# Minibinder mutations against a bS18 acetyltransferase

The starting design was a 70-residue helical minibinder against the [ribosomal protein bS18]-alanine N-acetyltransferase of Legionellaceae.

Target sequence: MRPKIRPMQQNDIDRVYEIEVMSHRAPWSRDILSDCVLVGYDCRVIESKKRIEGYVICRYSFNVCHILNLCVAVSAQRKGYGRSLLRAVLSSLVNTNFDTVILEVRPSNVAALALYEKFGFRKDAIKEAYYQDENGYEDAILLKKLISKKQT

Starting design: MKKLKSNEELLKFAQGAEDLEEVAKAAVKQGFSLKKLIEANKKRAKKYPGGIREAMLEFIKYLKEELAKQ

The predicted pose of the binder on its target:
């Protein structure tokens, strides 16, 4: 079954929140997820068989796309959904004035680091004690990718 | 930018805006108190996680730049 990527809507928030809580050590609240849609961030879901299995949330400022959250349901991992969401965001920036993509990732998230490296993200900085949960603090690696303006 | 009726409406608009400098200048034109906007923005940003909070606090830089012109 081929998955579909579409804009996130308010009636998606319950399922998106379910994925968020199950997947993140310090999950965003339902209200924060709803606010991202309301304020006009670029929020997309990936669906398979009419079921949301992942999402991405981006903010645009000047020439920069900031991927704020990229998540796939635990039960739906290893199906390429994270790659599909990331590719969709990056493809949409071609032929725009946006030339830079940034994101934060936990050093402990080896799978995400490997994914981002394959897409050309490189380590740009460390944000100390960026993540906090019941087990303490973890730094964030700030990753950066430059977008080619080549047209085809 | 449309005419906004409250600090909260302006701060929500800024949160989704691509050009924060333009929003800060529009806030001056529409008669908002920049000092009150800075304080309201700081309170509002505390509700949001890392990257969103940082983006919201970025707006304060532009509000302070406009405030310094007054």
């Amino acid at each position: 079954m081929r998955p579909k990527i579409r804009p996130m809507q308010q009636n998606d928030i319950d399922r998106v929140y379910e994925i968020e809580v199950m997947s993140h050590r310090a999950p965003w609240s339902r209200d924060i997820l709803s606010d991202c849609v309301l304020v006009g961030y670029d929020c997309r879901v990936i669906e398979s068989k009419k079921r949301i299995e992942g999402y991405v949330i981006c903010r645009y400022s000047f020439n920069v796309c900031h991927i704020l959250n990229l998540c796939v349901a635990v039960s739906a991992q290893r199906k390429g959904y994270g790659r599909s969401l990331l590719r969709a965001v990056l493809s949409s920036l071609v032929n725009t004035n946006f030339d830079t993509v940034i994101l934060e990732v936990r050093p402990s998230n080896v799978a995400a680091l490997a994914l981002y490296e394959k897409f050309g993200f490189r380590k740009d900085a460390i944000k100390e004690a960026y993540y906090q949960d019941e087990n303490g603090y973890e730094d964030a690696i700030l990753l950066k990718k430059l977008i080619s303006k080549k047209q085809t | 930018m449309k005419k906004l009726k409250s600090n909260e409406e302006l701060l929500k608009f800024a949160q989704g805006a691509e050009d924060l400098e333009e929003v800060a200048k529009a806030a001056v034109k529409q008669g908002f108190s920049l000092k009150k906007l800075i304080e309201a923005n700081k309170k509002r940003a505390k509700k949001y996680p890392g990257g969103i909070r940082e983006a919201m606090l970025e707006f304060i830089k532009y509000l302070k730049e406009e405030l310094a012109k007054q």

Binder helix 1 lay against target V39 and Y41, and the following loop made a backbone hydrogen bond with target F62. Binder Y48 and P49 covered target W28, I32 and D35, while helix 4 ran past target R59, K127 and Y130. All structures and binding effects here were computed, and none was measured.

Mutations always refer to the binder. Each step was compared with the working design, the best one up to that point.

## Step 1: A17→G + E54→L

Loop residue A17 grazed target R59 and Y60, while E54 in helix 4 formed a salt bridge with target K127 near the like-charged E104. Predicted affinity decreased sharply, and no reliable pose emerged. Leucine cannot form that bridge and glycine loosens the backbone, so either could have contributed.

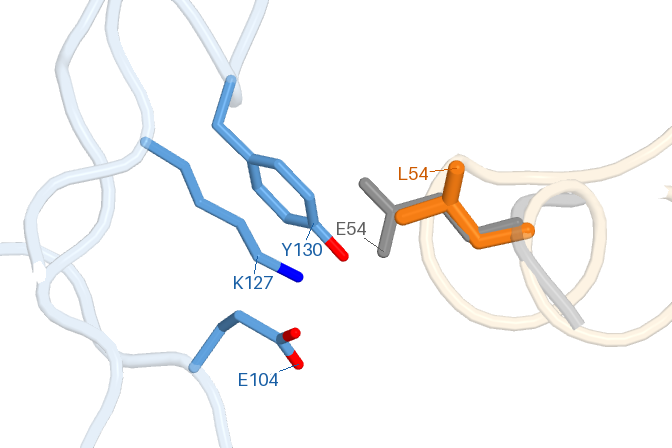
E54→L overlaid on the earlier pose near target E104, K127 and Y130, with the old side chain gray, the new one orange and target residues blue. Here and below, any dashes link polar atoms that lie close in one sampled model; only those that persist from model to model count as bonds in the text.

## Step 2: E18→Q

E18 rested against target Y60 and shared a backbone hydrogen bond with target F62. The mutation was predicted to boost binding and entered the working design. Glutamine kept both contacts, suggesting that a neutral side chain of similar size suited this aromatic patch better.

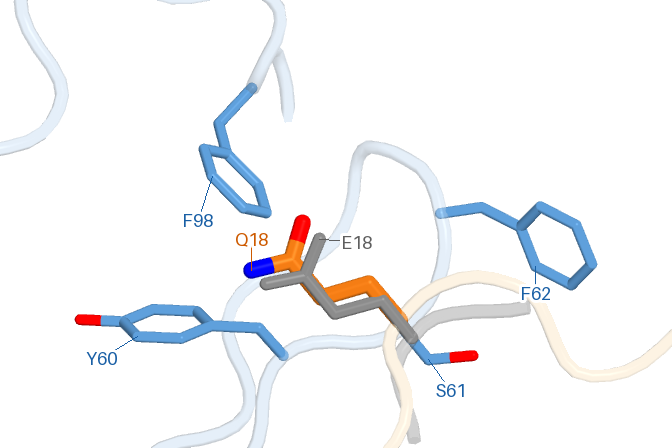
E18→Q beside target Y60, S61, F62 and F98.

## Step 3: Q18→D + D19→S

Q18 held those same contacts, and D19 leaned on target F62. The pair was predicted to diminish binding greatly and was dropped. No dependable pose was found, though restoring a charge at 18 or shortening residue 19 may have unsettled the loop.

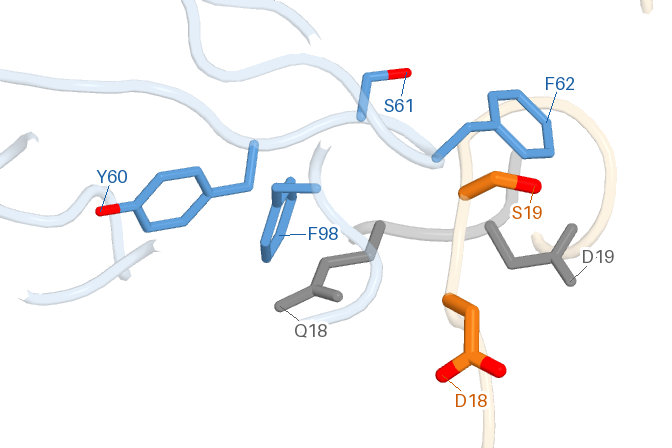
Q18→D + D19→S overlaid on the earlier pose near target Y60, S61, F62 and F98.

## Step 4: A17→G + Y62→F

A17 brushed target Y60, and binder Y62 in helix 4 met target F62. Predicted affinity fell steeply. The new phenylalanine kept its aromatic contact and Q15 gained a backbone hydrogen bond to target Y41, but Q18 lost its backbone bond to target F62. A more flexible loop could explain this, although A17→G was never tried alone.

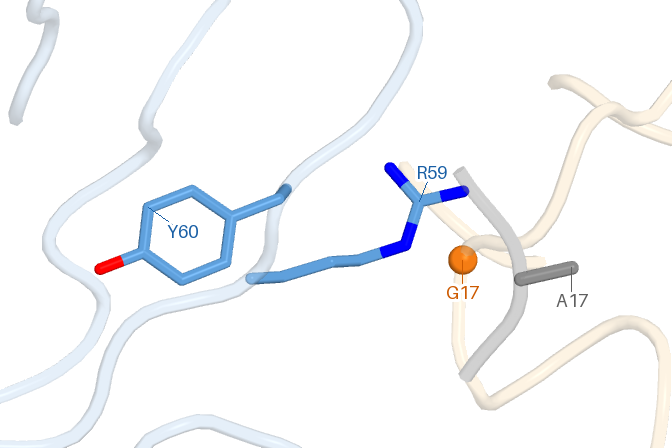
A17→G beside target R59 and Y60.

## Step 5: L20→P

L20 in helix 2 made only glancing contact with target R59, S61 and F62. Predicted affinity was essentially unchanged, and leucine stayed. Proline settled against target F62, apparently to little net benefit.

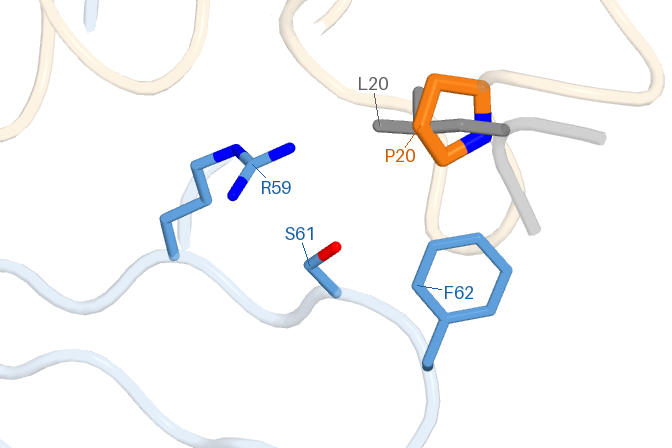
L20→P near target R59, S61 and F62.

## Step 6: Q15→N + E54→D

Q15 lay across target V39 and Y41, and E54 paired with target K127. Shortening both was predicted to diminish binding severely. N15 lost target Y41, whereas D54 kept the salt bridge, remained near target E104, and added packing and a hydrogen bond with target Y130. Lost reach at 15 was a plausible cause, but the mutations were not separated.

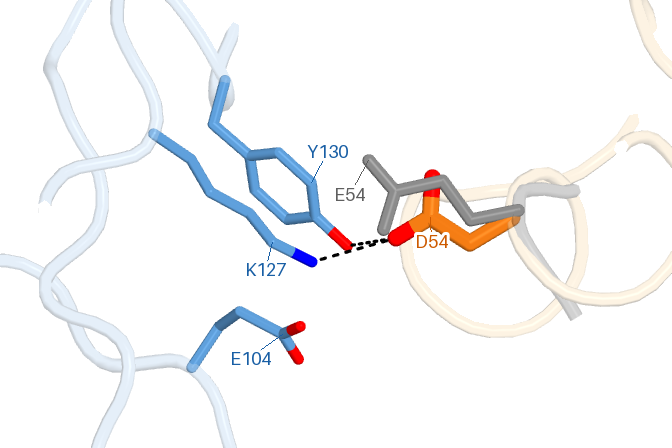
E54→D among target E104, K127 and Y130.

## Step 7: G16→A + Q18→P

G16 skimmed target V39 and Y41, while Q18 contacted target Y60 and F62. Predicted binding held level, and neither mutation was kept. A16 packed against target G40 and Y41, and Q15 gained a backbone hydrogen bond to target R59. P18 lost target Y60 but preserved the backbone bond to F62, so gains and losses may have cancelled.

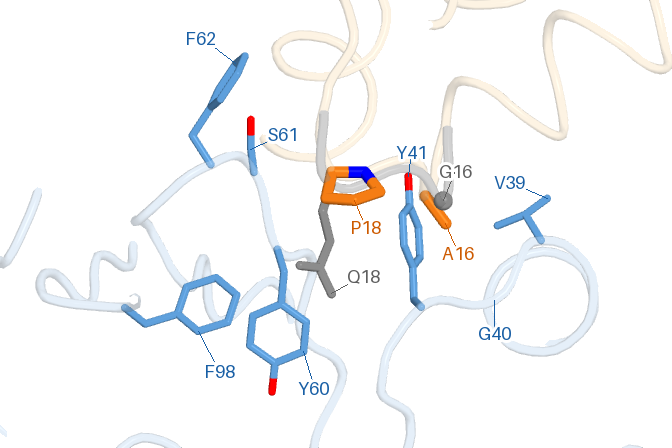
G16→A + Q18→P with target V39, G40, Y41, Y60 and F62.

## Step 8: S6→T

Loop residue S6 had no lasting contact with the target. The mutation left predicted affinity about the same and was set aside. Threonine likewise stayed clear of the interface.

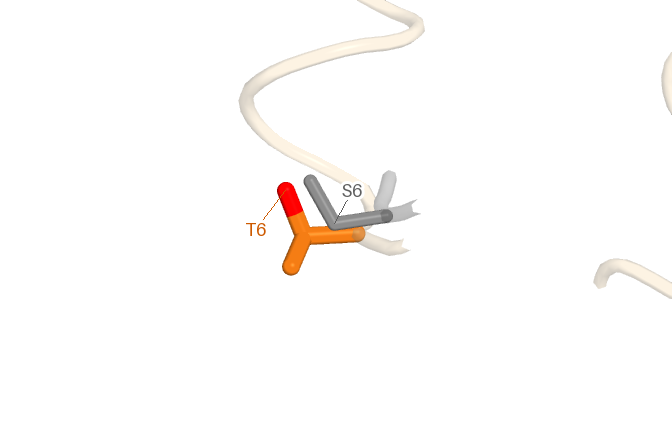
S6→T, with no target residue close enough to draw.

## Step 9: R44→L + A55→L

R44 in helix 3 made no persistent target contact, and A55 in helix 4 sat against target R59. A large decrease in predicted affinity followed, with no trustworthy pose. Leucine may have been too bulky at 55, though an effect of residue 44 on the binder's fold could not be excluded.

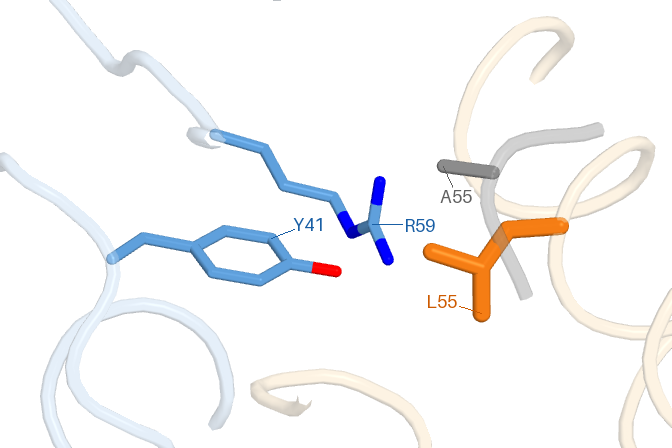
A55→L beside target Y41 and R59.

## Step 10: Q18→K + G51→W

Q18 contacted target Y60 and F62, and the backbone of G51 in helix 4 hydrogen-bonded to target Y130. Predicted affinity decreased drastically, leaving the binding mode uncertain. Tryptophan probably crowded a close backbone approach, and the charge at 18 may also have hurt.

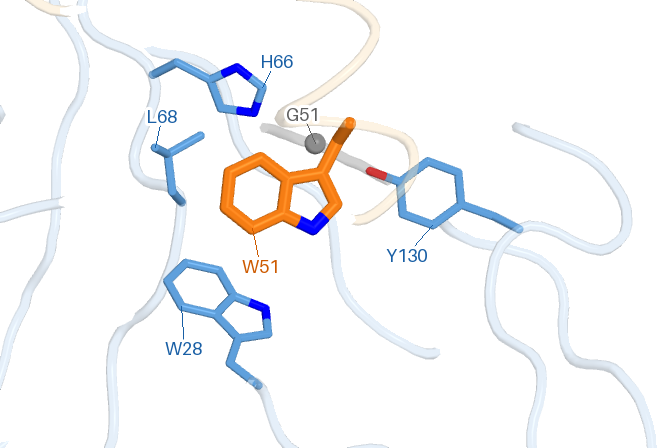
G51→W among target W28, H66, L68 and Y130.

## Step 11: L20→F

L20 still only brushed target R59, S61 and F62. Phenylalanine made no appreciable difference to predicted binding and was not retained. It packed against target R59 while binder E58 lost its salt bridge to that arginine, possibly an even trade.

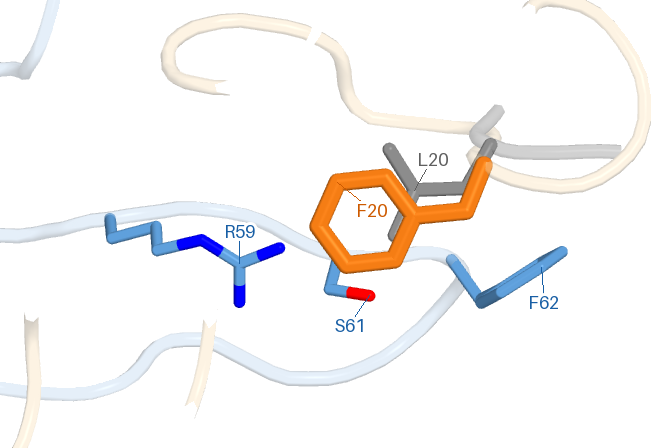
L20→F near target R59, S61 and F62.

## Step 12: K12→Y + Q15→M

In helix 1, K12 grazed target L38 and V39, and Q15 rested on target V39 and Y41. Predicted affinity increased, and both mutations joined the working design. Y12 spread over target D35, L38 and V39 and hydrogen-bonded to D35. M15 packed against target V39, with a backbone hydrogen bond to Y41. Together they probably covered this largely nonpolar patch better.

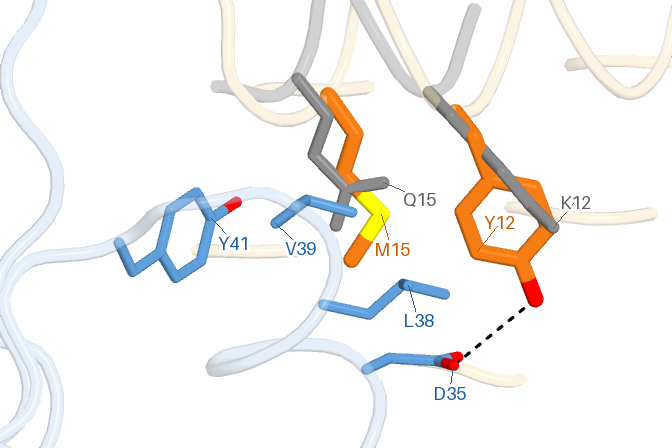
K12→Y + Q15→M against target D35, L38, V39 and Y41.

## Step 13: Y12→L + I52→M

Y12 spanned target D35, L38 and V39, while I52 in helix 4 touched target W28 and Y41. This pair was predicted to diminish binding and was discarded. M52 additionally reached target I32 and C36, but L12 kept only V39. Losing tyrosine's broad face and hydroxyl may have outweighed any gain, although methionine could have carried its own cost.

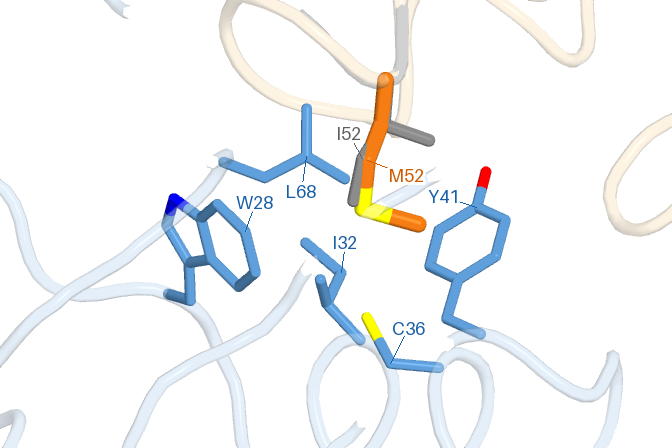
I52→M among target W28, I32, C36, Y41 and L68.

## Step 14: L20→K + P49→H

L20 lightly touched target R59 and F62, and loop residue P49 nestled against target W28 and I32. Predicted affinity dropped heavily, and the binder could not be placed reliably. Losing proline's packing or bringing a positive charge near target R59 could each have been responsible.

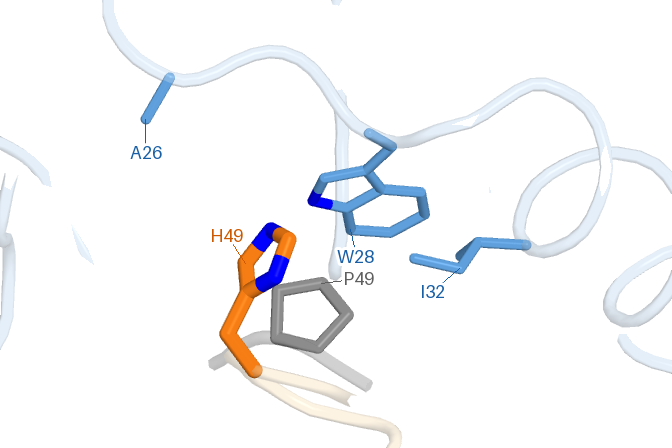
P49→H overlaid on the earlier pose near target A26, W28 and I32.

## Step 15: G16→S

G16 lay just within reach of target V39 and Y41. With serine, predicted affinity stayed about level, so glycine remained. S16 packed against both and hydrogen-bonded to the V39 backbone, and M15 gained a backbone bond to target R59. Binder Y12 lost its packing with target D35, perhaps offsetting these additions.

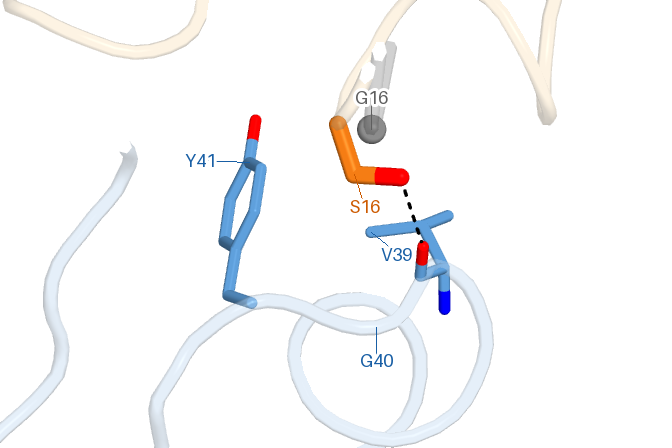
G16→S beside target V39, G40 and Y41.

## Step 16: P49→N

P49 sat against target W28 and I32. Replacing it decreased predicted affinity, so proline was kept. N49 hydrogen-bonded to target W28 and binder K47 gained a salt bridge with target D35, but the packing at 49 disappeared. This spot seemed to prefer a rigid, nonpolar ring, consistent with step 14.

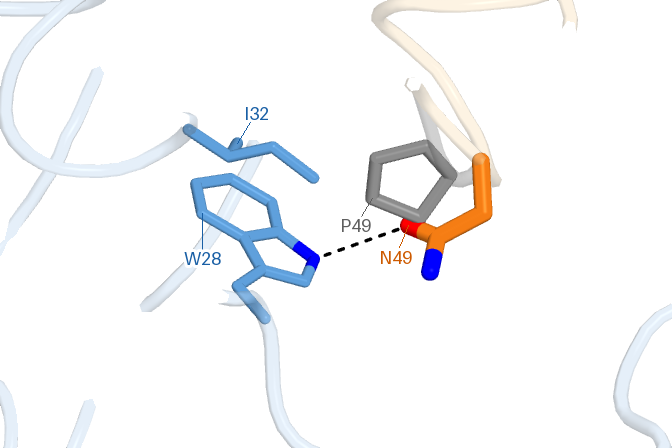
P49→N beside target W28 and I32.

## Step 17: L20→Y

L20 remained in marginal contact with target R59 and F62. Tyrosine was predicted to be roughly neutral for binding and was not adopted. It hydrogen-bonded to target R59, while binder M15 and I52 gained packing with target Y41 and L68, respectively. The contacts did not explain the lack of benefit.

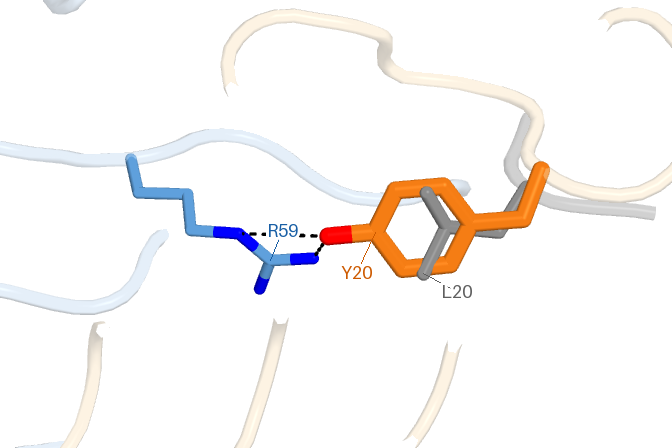
L20→Y beside target R59.

## Step 18: L4→F + L20→P

Loop residue L4 had no stable target contact, and L20 skimmed target R59 and F62. The combination was predicted to boost binding and became the working design. P20 rested against target F62, while F4 stayed off the interface. Because L20→P alone had been neutral in an earlier background, the gain could reflect an indirect effect of F4, the changed helix 1, or both mutations together.

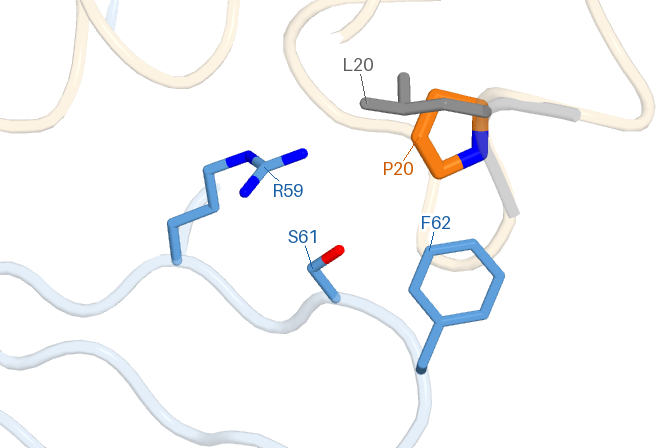
L20→P near target R59, S61 and F62.

## The final design

The best design overall carried L4→F + K12→Y + Q15→M + E18→Q + L20→P. Its predicted affinity was far above that of the start, with a confidently modelled interface.

Final design: MKKFKSNEELLYFAMGAQDPEEVAKAAVKQGFSLKKLIEANKKRAKKYPGGIREAMLEFIKYLKEELAKQ

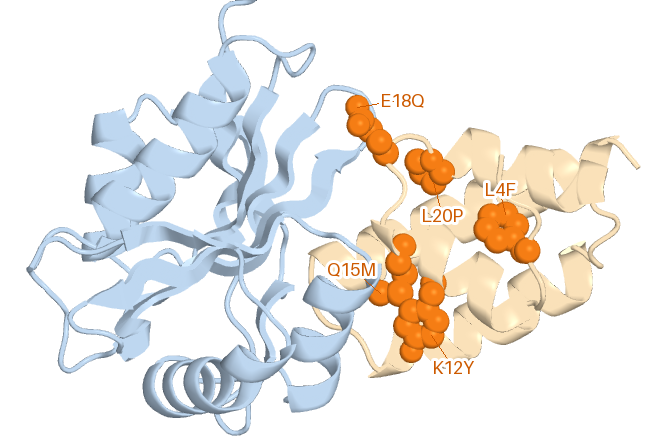
The final complex, with the target pale blue, the binder pale orange and side chains differing from the start as orange spheres.

## What the target wants

The predictions favored broad coverage of target D35, L38 and V39, supplied by an aromatic residue at binder position 12 together with a long nonpolar one at 15. Around target F62, they favored neutral glutamine at 18 and an intact backbone hydrogen bond, with binder D19, P20 and Y62 packing nearby. Position 20 tolerated several uncharged side chains.

Target W28 and I32 were best served by proline at 49, flanked by binder Y48 and I52. Along helix 4, the favored designs kept small residues at 51 and 55, and glutamates at 54 and 58 opposite target K127 and R59.

The predictions argued against asparagine at 49 and, less strongly, a charge at 18. Glycine at 17, shorter side chains at 12 or 15, and bulk at 51 or 55 also looked risky, though each appeared only in paired mutations. Extra hydrogen bonds alone did not reliably increase predicted affinity.